An exposed strand edge is an awkward thing to bind. Its backbone groups want hydrogen-bonding partners, its side chains are partly oily, and on this target the surroundings are crowded with lysines and dotted with acids. A binder has to pair with the strand, cover the greasy patches, and set charges where they meet their opposites rather than their like. The target is KdsC, the 3-deoxy-D-manno-octulosonate 8-phosphate phosphatase, here from Bacteroidota; the enzyme helps make a sugar of the bacterial outer membrane. Nothing here was measured in a laboratory: the structures and the effects of the mutations alike were computed by a structure prediction model.

Target sequence: MAEYKEKLNSINTFIFDFDGVLSDGKVWVGANGDQIRNTNVKDGYAIQYALKQGYNVCVISGGYSEGMKKRYEIFEGMDVFLKISDKVETYKQYLEMKNIEARQVLFMGDDIPDYDVMKLAGVKACPNDAAIEIQQIADYISIFKGGEGCVRDVIEHTLRLHGKWFLNGAVIW

The starting binder, a 67-residue miniprotein: SYDYRGFTLAFDLDRRGRPIEMFDPRFSRRGRRRRSPNLQDEYDDVVNDPDYELLVRGRYVFVRPRR

Modelled complex:
């Protein structure tokens, strides 16, 4: 617990899975195959605030829907990888593109497809309802479930530790 | 505005999410941008094709084939 807080000092980059992290993992499937996912507005605030404070925020998802694309196009500077087949390779390419070191990354994942990529990050986080295998490798388990604010939780916690949460302009933004 | 390794096709979208230009993101010059009456169909074909991966950044969609 205390040692993960020391690791947070180096973090400048947040990478999230989408389903079961930024969403609750439920997908509403219509007759035409349309897929609808929920999102949490508290996570939205935290993401935009972190970007404004100069942090990198990235999503790596194997999924796709028009809603996912539209949800995050308004967050200037956010990188959203969709329909990804190899999360490890994408993760490595993203770090290279942005000149980021692994120790500077907090990765939050929730299920088996995140297992290998999470092990490469400086801080491994997961929501409260993550798969047992993911919880066992996590440095931090949020008290919030996927889609219920776990993303806001880790962003806010990290930025508070850095002394960057609730600064001038936080209300207006 | 930064070139991403592995992406050789990108789309610039309007506020409704419709493509207005297509370009090669490896080149920073605007002269390589393309507009076409078929652009919406080309965009839809790529985005809906399971053999492509996407990077979304703002109103830009960068595209690459799956390995």
């Amino acid at each position: 617990m205390a040692e993960y807080k020391e690791k947070l000092n180096s973090i400048n980059t947040f990478i999230f899975d989408f389903d079961g992290v930024l969403s609750d993992g439920k997908v509403w499937v219509g007759a035409n195959g349309d897929q609808i996912r929920n999102t949490n507005v508290k996570d939205g605030y935290a993401i935009q605030y972190a970007l404004k404070q100069g942090y990198n925020v990235c999503v790596i998802s194997g999924g796709y829907s028009e809603g996912m694309k539209k949800r995050y196009e308004i967050f200037e500077g956010m990188d959203v990888f969709l329909k990804i087949s190899d999360k490890v390779e994408t993760y490595k390419q993203y770090l290279e593109m942005k000149n980021i070191e692994a120790r500077q990354v907090l990765f939050m994942g929730d299920d088996i497809p995140d297992y290998d990529v999470m092990k490469l990050a400086g801080v491994k986080a997961c929501p409260n309802d993550a798969a047992i295998e993911i919880q066992q490798i996590a440095d931090y388990i949020s008290i919030f479930k996927g889609g219920e604010g776990c993303v806001r939780d880790v962003i806010e916690h990290t930025l508070r530790l850095h002394g960057k949460w609730f600064l001038n302009g936080a209300v207006i933004w | 505005s930064y070139d991403y390794r592995g992406f050789t096709l990108a789309f610039d979208l309007d506020r409704r999410g419709r493509p207005i230009e297509m370009f090669d993101p490896r080149f920073s010059r605007r002269g390589r941008r393309r507009r076409s009456p078929n652009l919406q169909d080309e965009y839809d074909d790529v985005v809906n094709d399971p053999d492509y991966e996407l990077l979304v950044r703002g109103r830009y969609v960068f595209v690459r084939p799956r390995r």

In the starting model, the binder's strand from E53 to R57 ran along the target's strand from D79 to L82. Binder L54 and V56 made backbone hydrogen bonds to L82 and V80, while L55 covered D79, V80 and F81. R57 formed a salt bridge with D79, and R59 formed one with E73. Near the target's K83, binder V47, D49 and Y52 offered backbone hydrogen bonds, and the side chain of R66 bonded to the K83 backbone. This was the first template.

The first variant combined G17Y and Y43R, and it ranked far lower than the template. Both positions had only grazed the target, G17 near K69 and K70 and Y43 near K69, and the model could no longer place the binder with confidence. R43 would bring a positive charge towards a lysine, which may have contributed, but the two mutations were not separated.

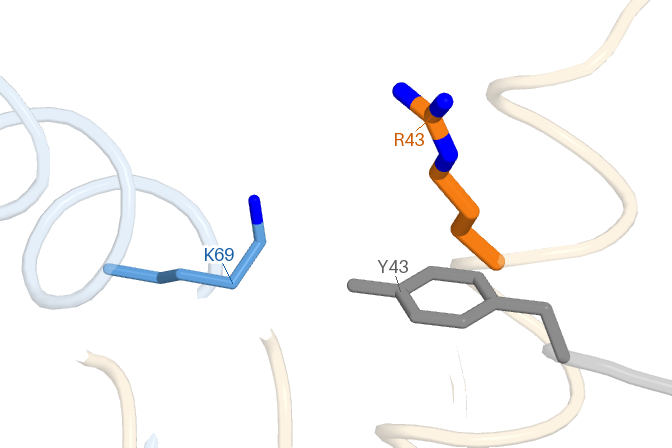
Close-up of Y43R near the target's K69, with the old side chain in gray, the new one in orange and the target in blue. Here and below, any dashes link polar atoms that lie close in one sampled model; some don't hold up in repeat predictions, and the text doesn't count them.

P50L, V56Y and R66V were then made together, and the variant was predicted to bind far worse. In the template, P50 merely brushed K83, V56 lay against K69 on the paired strand, and R66 held the K83 backbone and covered S85. Confidence in the docked arrangement was lost. Valine's side chain cannot hydrogen-bond, so R66V probably cost that link, though the other two mutations may share the blame.

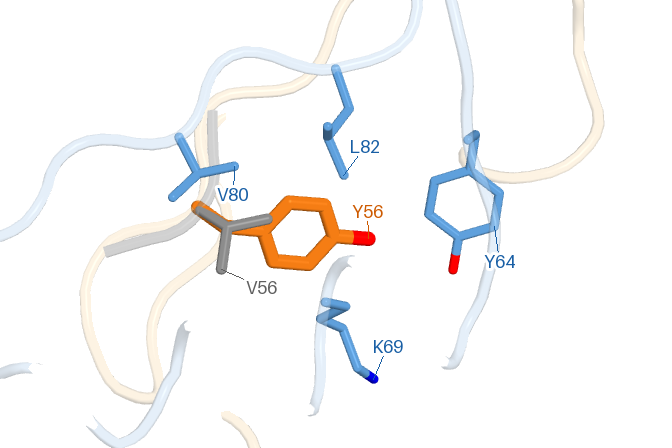
Close-up of V56Y, with the target's Y64, K69, V80 and L82.

With L55V and R59F, the variant ranked lower than the template, a plain loss but not a collapse. V55 still reached F81 but no longer covered D79 or V80, as expected of a smaller side chain. F59 stayed against E73 but, being uncharged, gave up the salt bridge. R64 also lost its hydrogen bond to T90, and the share of each change is unknown.

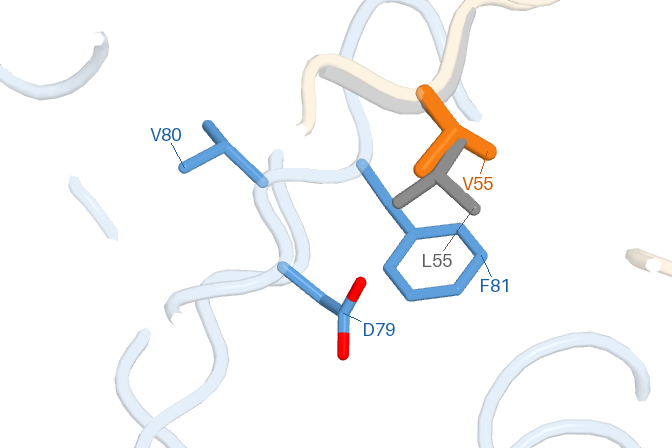
Close-up of L55V, with the target's D79, V80 and F81.

The variant carrying V47Y, E53W and L55F was predicted to destabilize the complex severely. V47 had sat against Y64, E53 had hydrogen-bonded to S85 and lain against I84, and L55 had covered the middle of the target strand. No trustworthy placement remained after the change. Three larger aromatic side chains at once may simply have been too much bulk for a close-fitting surface, and W53 could not replace both of the glutamate's hydrogen bonds to S85.

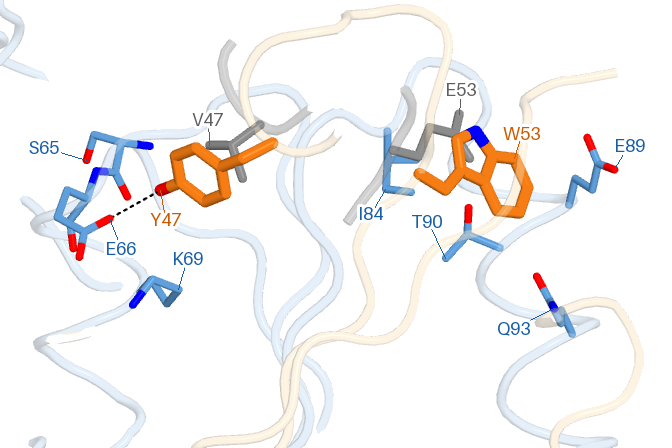
Close-up of E53W and V47Y, with target residues including K69, I84, E89 and Q93.

Y4D and V56Y made up another variant, and the pair was predicted to be strongly damaging. Y4 had rested on M97, an oily partner that a charged aspartate suits poorly. V56 had contacted K69 while its backbone paired with V80. The model gave no dependable arrangement for the mutant, so it cannot show which mutation did more harm.

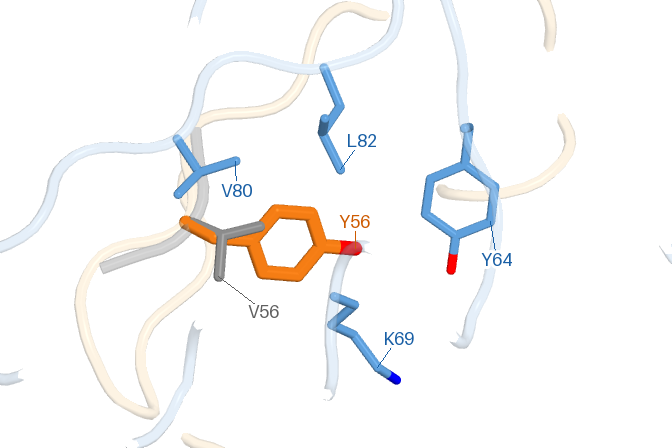
Close-up of V56Y in this variant, with the target's Y64, K69, V80 and L82.

L55Y was paired with R57P, and this variant too ranked far lower. L55 had covered D79, V80 and F81; R57 had met D79 with an opposite charge, although the target's K98 was also close by. The predicted complex lost its definition. Proline carries no charge, so the salt bridge to D79 could not survive, and that is a likely part of the loss.

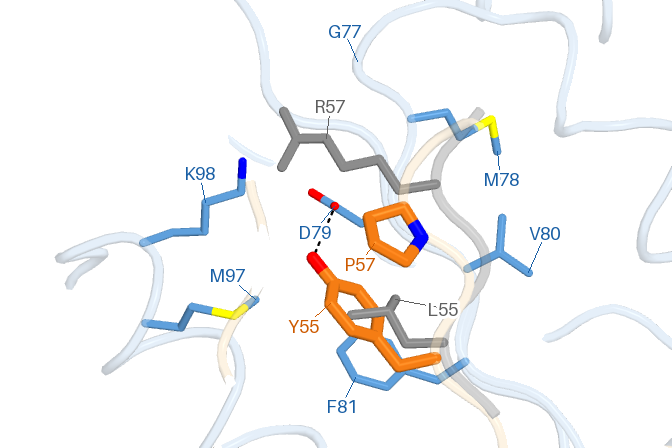
Close-up of L55Y and R57P, with target residues including D79, V80, F81 and K98.

L9Q, V47I and E53A were introduced together, and the variant was predicted to bind better, so it became the new template. I47 kept its predecessor's place against Y64 and its backbone hydrogen bond to K83. A53 gave up the glutamate's bonds to S85 and only skimmed L82, K83 and I84, while residue 9 had no steady target contact either way. Elsewhere, Y2 reached M97, F7 reached Q93, and R5 gained a backbone hydrogen bond to Q93. Those gains may outweigh the loss at 53, but the contacts do not say which mutation brought them.

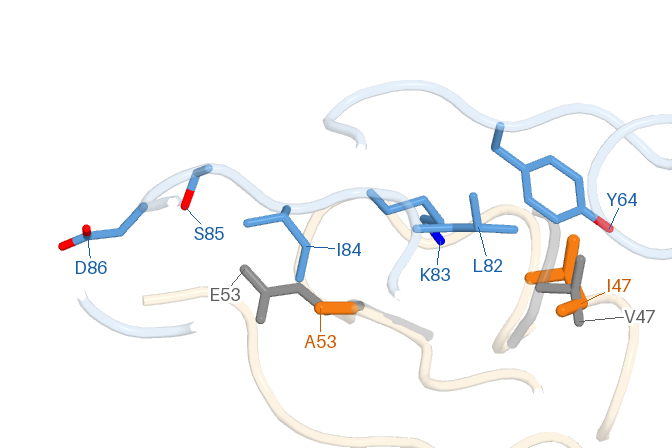
Close-up of E53A and V47I, with target residues including Y64, K83, I84 and S85.

On this new template, N48Y, D49S and L54V were predicted to be severely damaging as a set. N48 had lightly touched K83, D49 had given K83 a backbone hydrogen bond, and L54 had covered Y64 and K83 while pairing with L82. The interface could not be modelled with confidence afterwards. Valine is smaller than leucine and would likely cover less of Y64 and K83, but the neighboring mutations cloud the verdict.

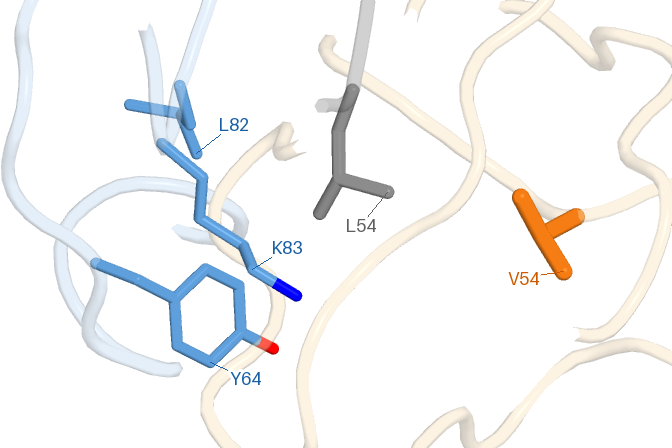
Close-up of L54V laid onto the earlier design's pose, with the target's Y64, L82 and K83.

The variant with F11Y and P50D ranked lower, and the template stayed as it was. Residue 11 made no steady target contact before or after. D50 came lightly near K83, a pairing of opposite charges that should be welcome on paper. Yet Y2 let go of M97, Y43 lost its hydrogen bond to K69, and R59 lost its salt bridge with E73. Why these distant contacts went is not clear from the model.

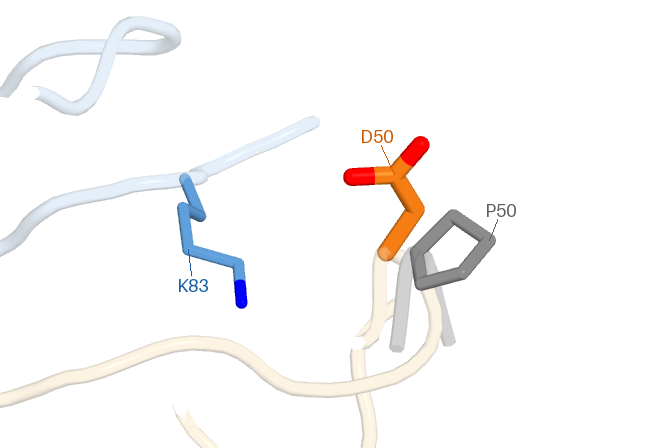
Close-up of P50D near the target's K83.

L54I, R66K and R67V were tried together, and the variant was expected to bind less well than the template. I54 kept every contact of L54, and K66 still bonded to the K83 backbone, though it no longer covered S85. R67 had held E89 in a salt bridge and S85 through a backbone hydrogen bond; V67 only lay against E89. Losing the positive charge opposite that acid is a plausible cost, even though R64 picked up a salt bridge with E89. R59 also lost its link to E73.

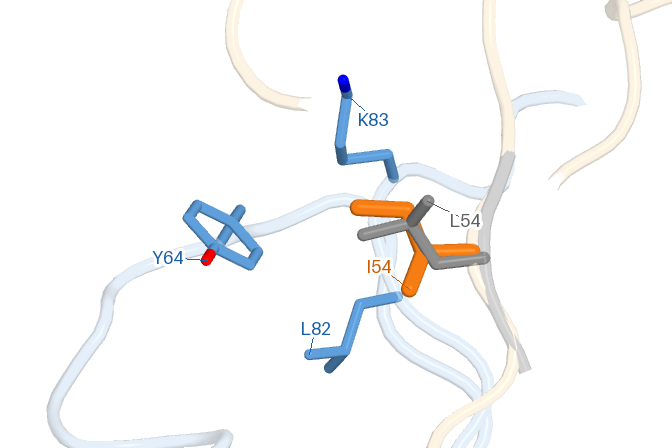
Close-up of L54I, with the target's Y64, L82 and K83.

Y2D, A53E and V56W formed the following variant, which ranked far below the template. Y2 had hydrogen-bonded to D79 and covered M97 and K98; an aspartate there would set one acid near another. A53E restored the glutamate of the starting design, and V56W put a large aromatic where valine had met K69. The prediction no longer settled on a credible complex, and the three effects cannot be told apart.

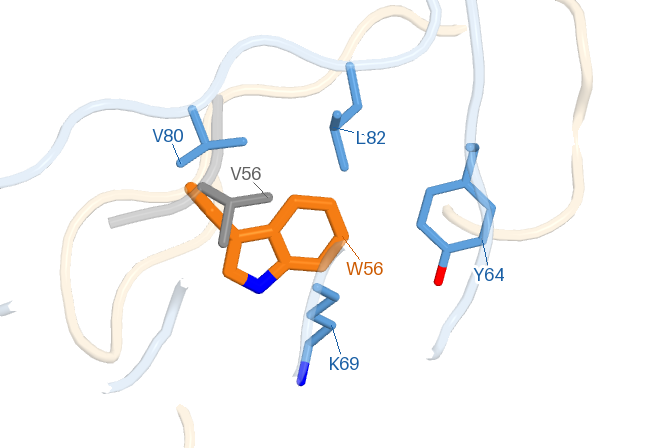
Close-up of V56W, with the target's Y64, K69, V80 and L82.

L54K and V56I were combined, and the variant was predicted to destabilize the complex strongly. L54 had lain against Y64 and K83, so a lysine there would trade an oily side chain for a positive charge beside another lysine. That is the likelier problem, since V56I is a modest change between two oily residues. With no reliable pose to inspect, this remains an inference.

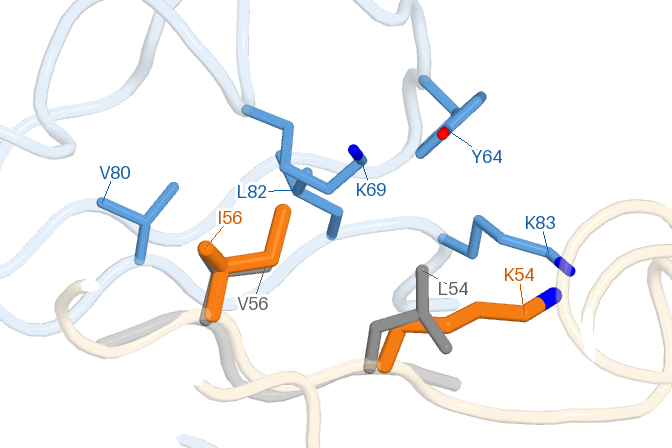
Close-up of V56I and L54K laid onto the earlier design's pose, with target residues including Y64, K69 and K83.

The trio L54I, R59D and R64K was predicted to be highly damaging. I54 again kept the contacts of L54. K64 held on to Q93 but lost T90, and D59 lost all steady contact, including the salt bridge with E73. Swapping a positive charge for a negative one opposite an acid probably did much of the harm. F7, R15 and Y43 also lost their contacts with Q93, K70 and K69.

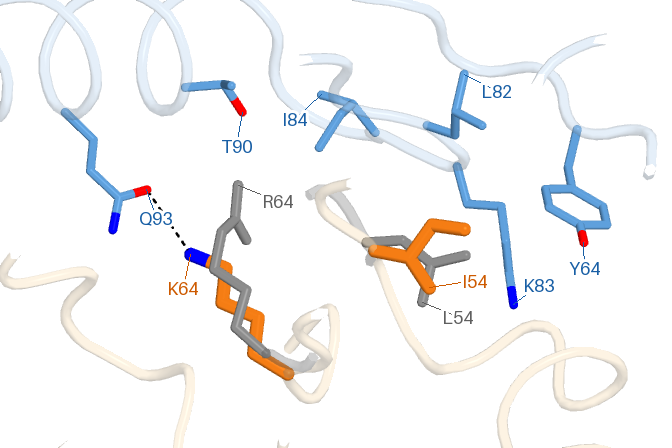
Close-up of L54I and R64K, with target residues including Y64, K83, T90 and Q93.

F7T and A53S went in together, and the variant ranked lower than the template. F7 had covered Q93 and M97, whereas the small, polar T7 made no steady contact. S53 sat more firmly on K83 than alanine had. The lost aromatic cover is the more natural explanation, but R5 also dropped its backbone hydrogen bond to Q93 and R59 its salt bridge with E73.

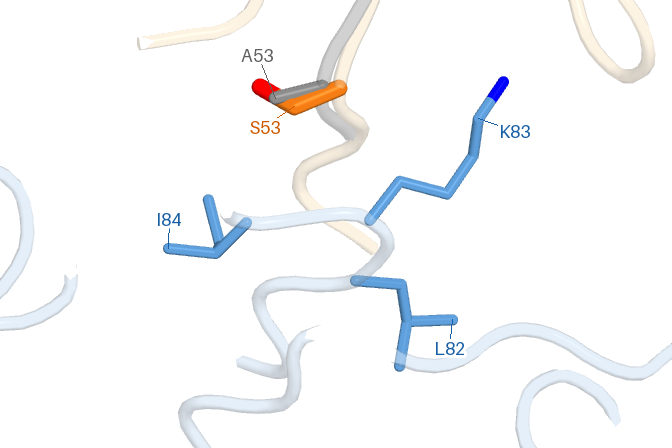
Close-up of A53S, with the target's L82, K83 and I84.

D12E and R66Q were made on the same template, and the variant was predicted to be advantageous; it replaced the template. Residue 12 had no steady target contact before or after. Q66 kept the side-chain hydrogen bond to the K83 backbone and added others to S85, both its backbone and its side chain. Glutamine is polar but uncharged, so it can make such bonds without setting a positive charge beside K83, which may be why it suits this spot.

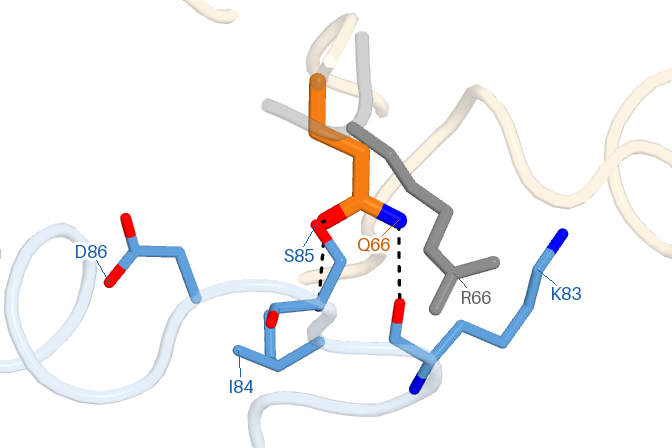
Close-up of R66Q, with the target's K83, I84, S85 and D86.

L55F and V56Y were then tested side by side, and the variant was expected to bind far worse. This time the model did show the new contacts, and there were more of them: F55 reached M97 as well as D79 and F81, and Y56 covered Y64, K69 and L82 while keeping its backbone pairing with V80. Only the hydrogen bond from Y43 to K69 was lost. The contacts do not account for so large a drop; strain from the added bulk is one possibility.

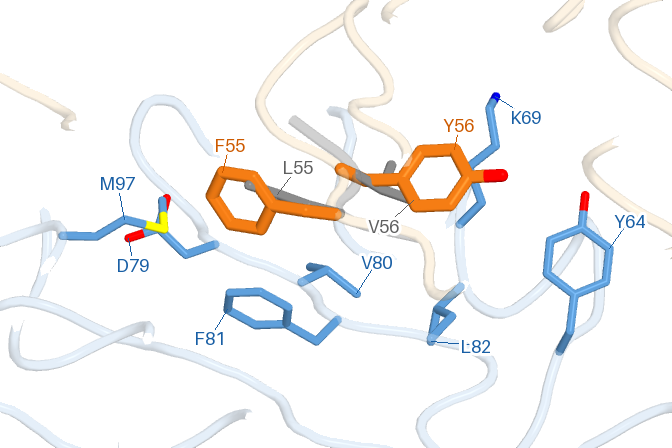
Close-up of V56Y and L55F, with target residues including Y64, K69, F81 and M97.

F7T returned, now with R57H, and the variant ranked lower than the template. T7 again made no steady contact where F7 had covered Q93. H57 kept a hydrogen bond to D79, added one to the M78 backbone and touched G77, but the salt bridge was gone. Histidine is usually less charged than arginine, so a weaker hold on D79 is a reasonable inference, with F7T a second possible cause.

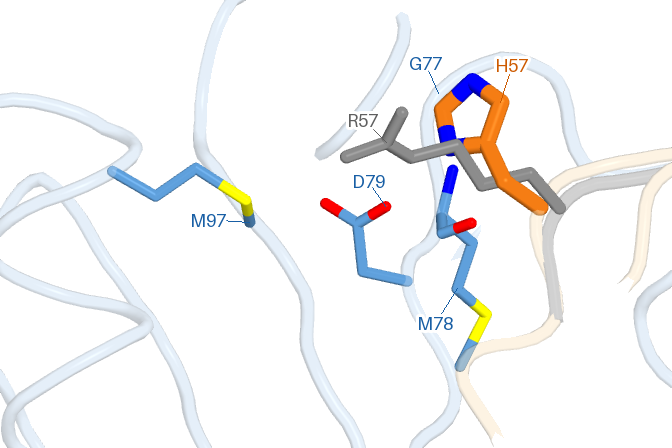
Close-up of R57H, with the target's G77, M78, D79 and M97.

The best design was therefore the variant that introduced D12E and R66Q, which also carried L9Q, V47I and E53A. It ranked far higher than the starting binder, and its interface was modelled with confidence, though whether it binds remains unknown. Its sequence: SYDYRGFTQAFELDRRGRPIEMFDPRFSRRGRRRRSPNLQDEYDDVINDPDYALLVRGRYVFVRPQR

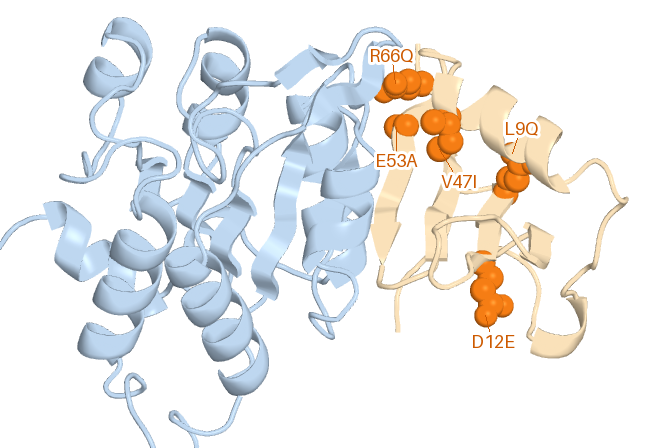
The whole complex of the final design, with the target in pale blue, the binder in pale orange and the side chains that differ from the start as orange spheres.

What this target wants, as far as the predictions go, is a strand that pairs with V80 and L82 and carries modest, oily side chains. Position 54 favors leucine over Y64 and K83; isoleucine kept the contacts but appeared only in variants that ranked lower, and valine and lysine came with steep losses. Position 55 favors leucine over D79 and F81, with valine, phenylalanine and tyrosine all in poorer variants. Valine is the safe choice at 56: tyrosine, tryptophan and isoleucine each accompanied a large drop, though never alone. At 47, isoleucine against Y64 is favored and tyrosine is not.

Around that core, charge matters. The predictions favor arginine at 57 facing D79, at 59 facing E73, and at 64 near E89 and T90. An aromatic at position 7 over Q93 also looks worth keeping. At 66, next to K83 and S85, glutamine did best, lysine and arginine less well, and valine came with a collapse. At 53, alanine was in the better variant, while serine, tryptophan and a return to glutamate were all in worse ones. The things to avoid are extra bulk along the paired strand, an acid facing E73 or D79, and a new positive charge among the lysines. Since every variant combined mutations, these are leanings to test one at a time, not settled rules.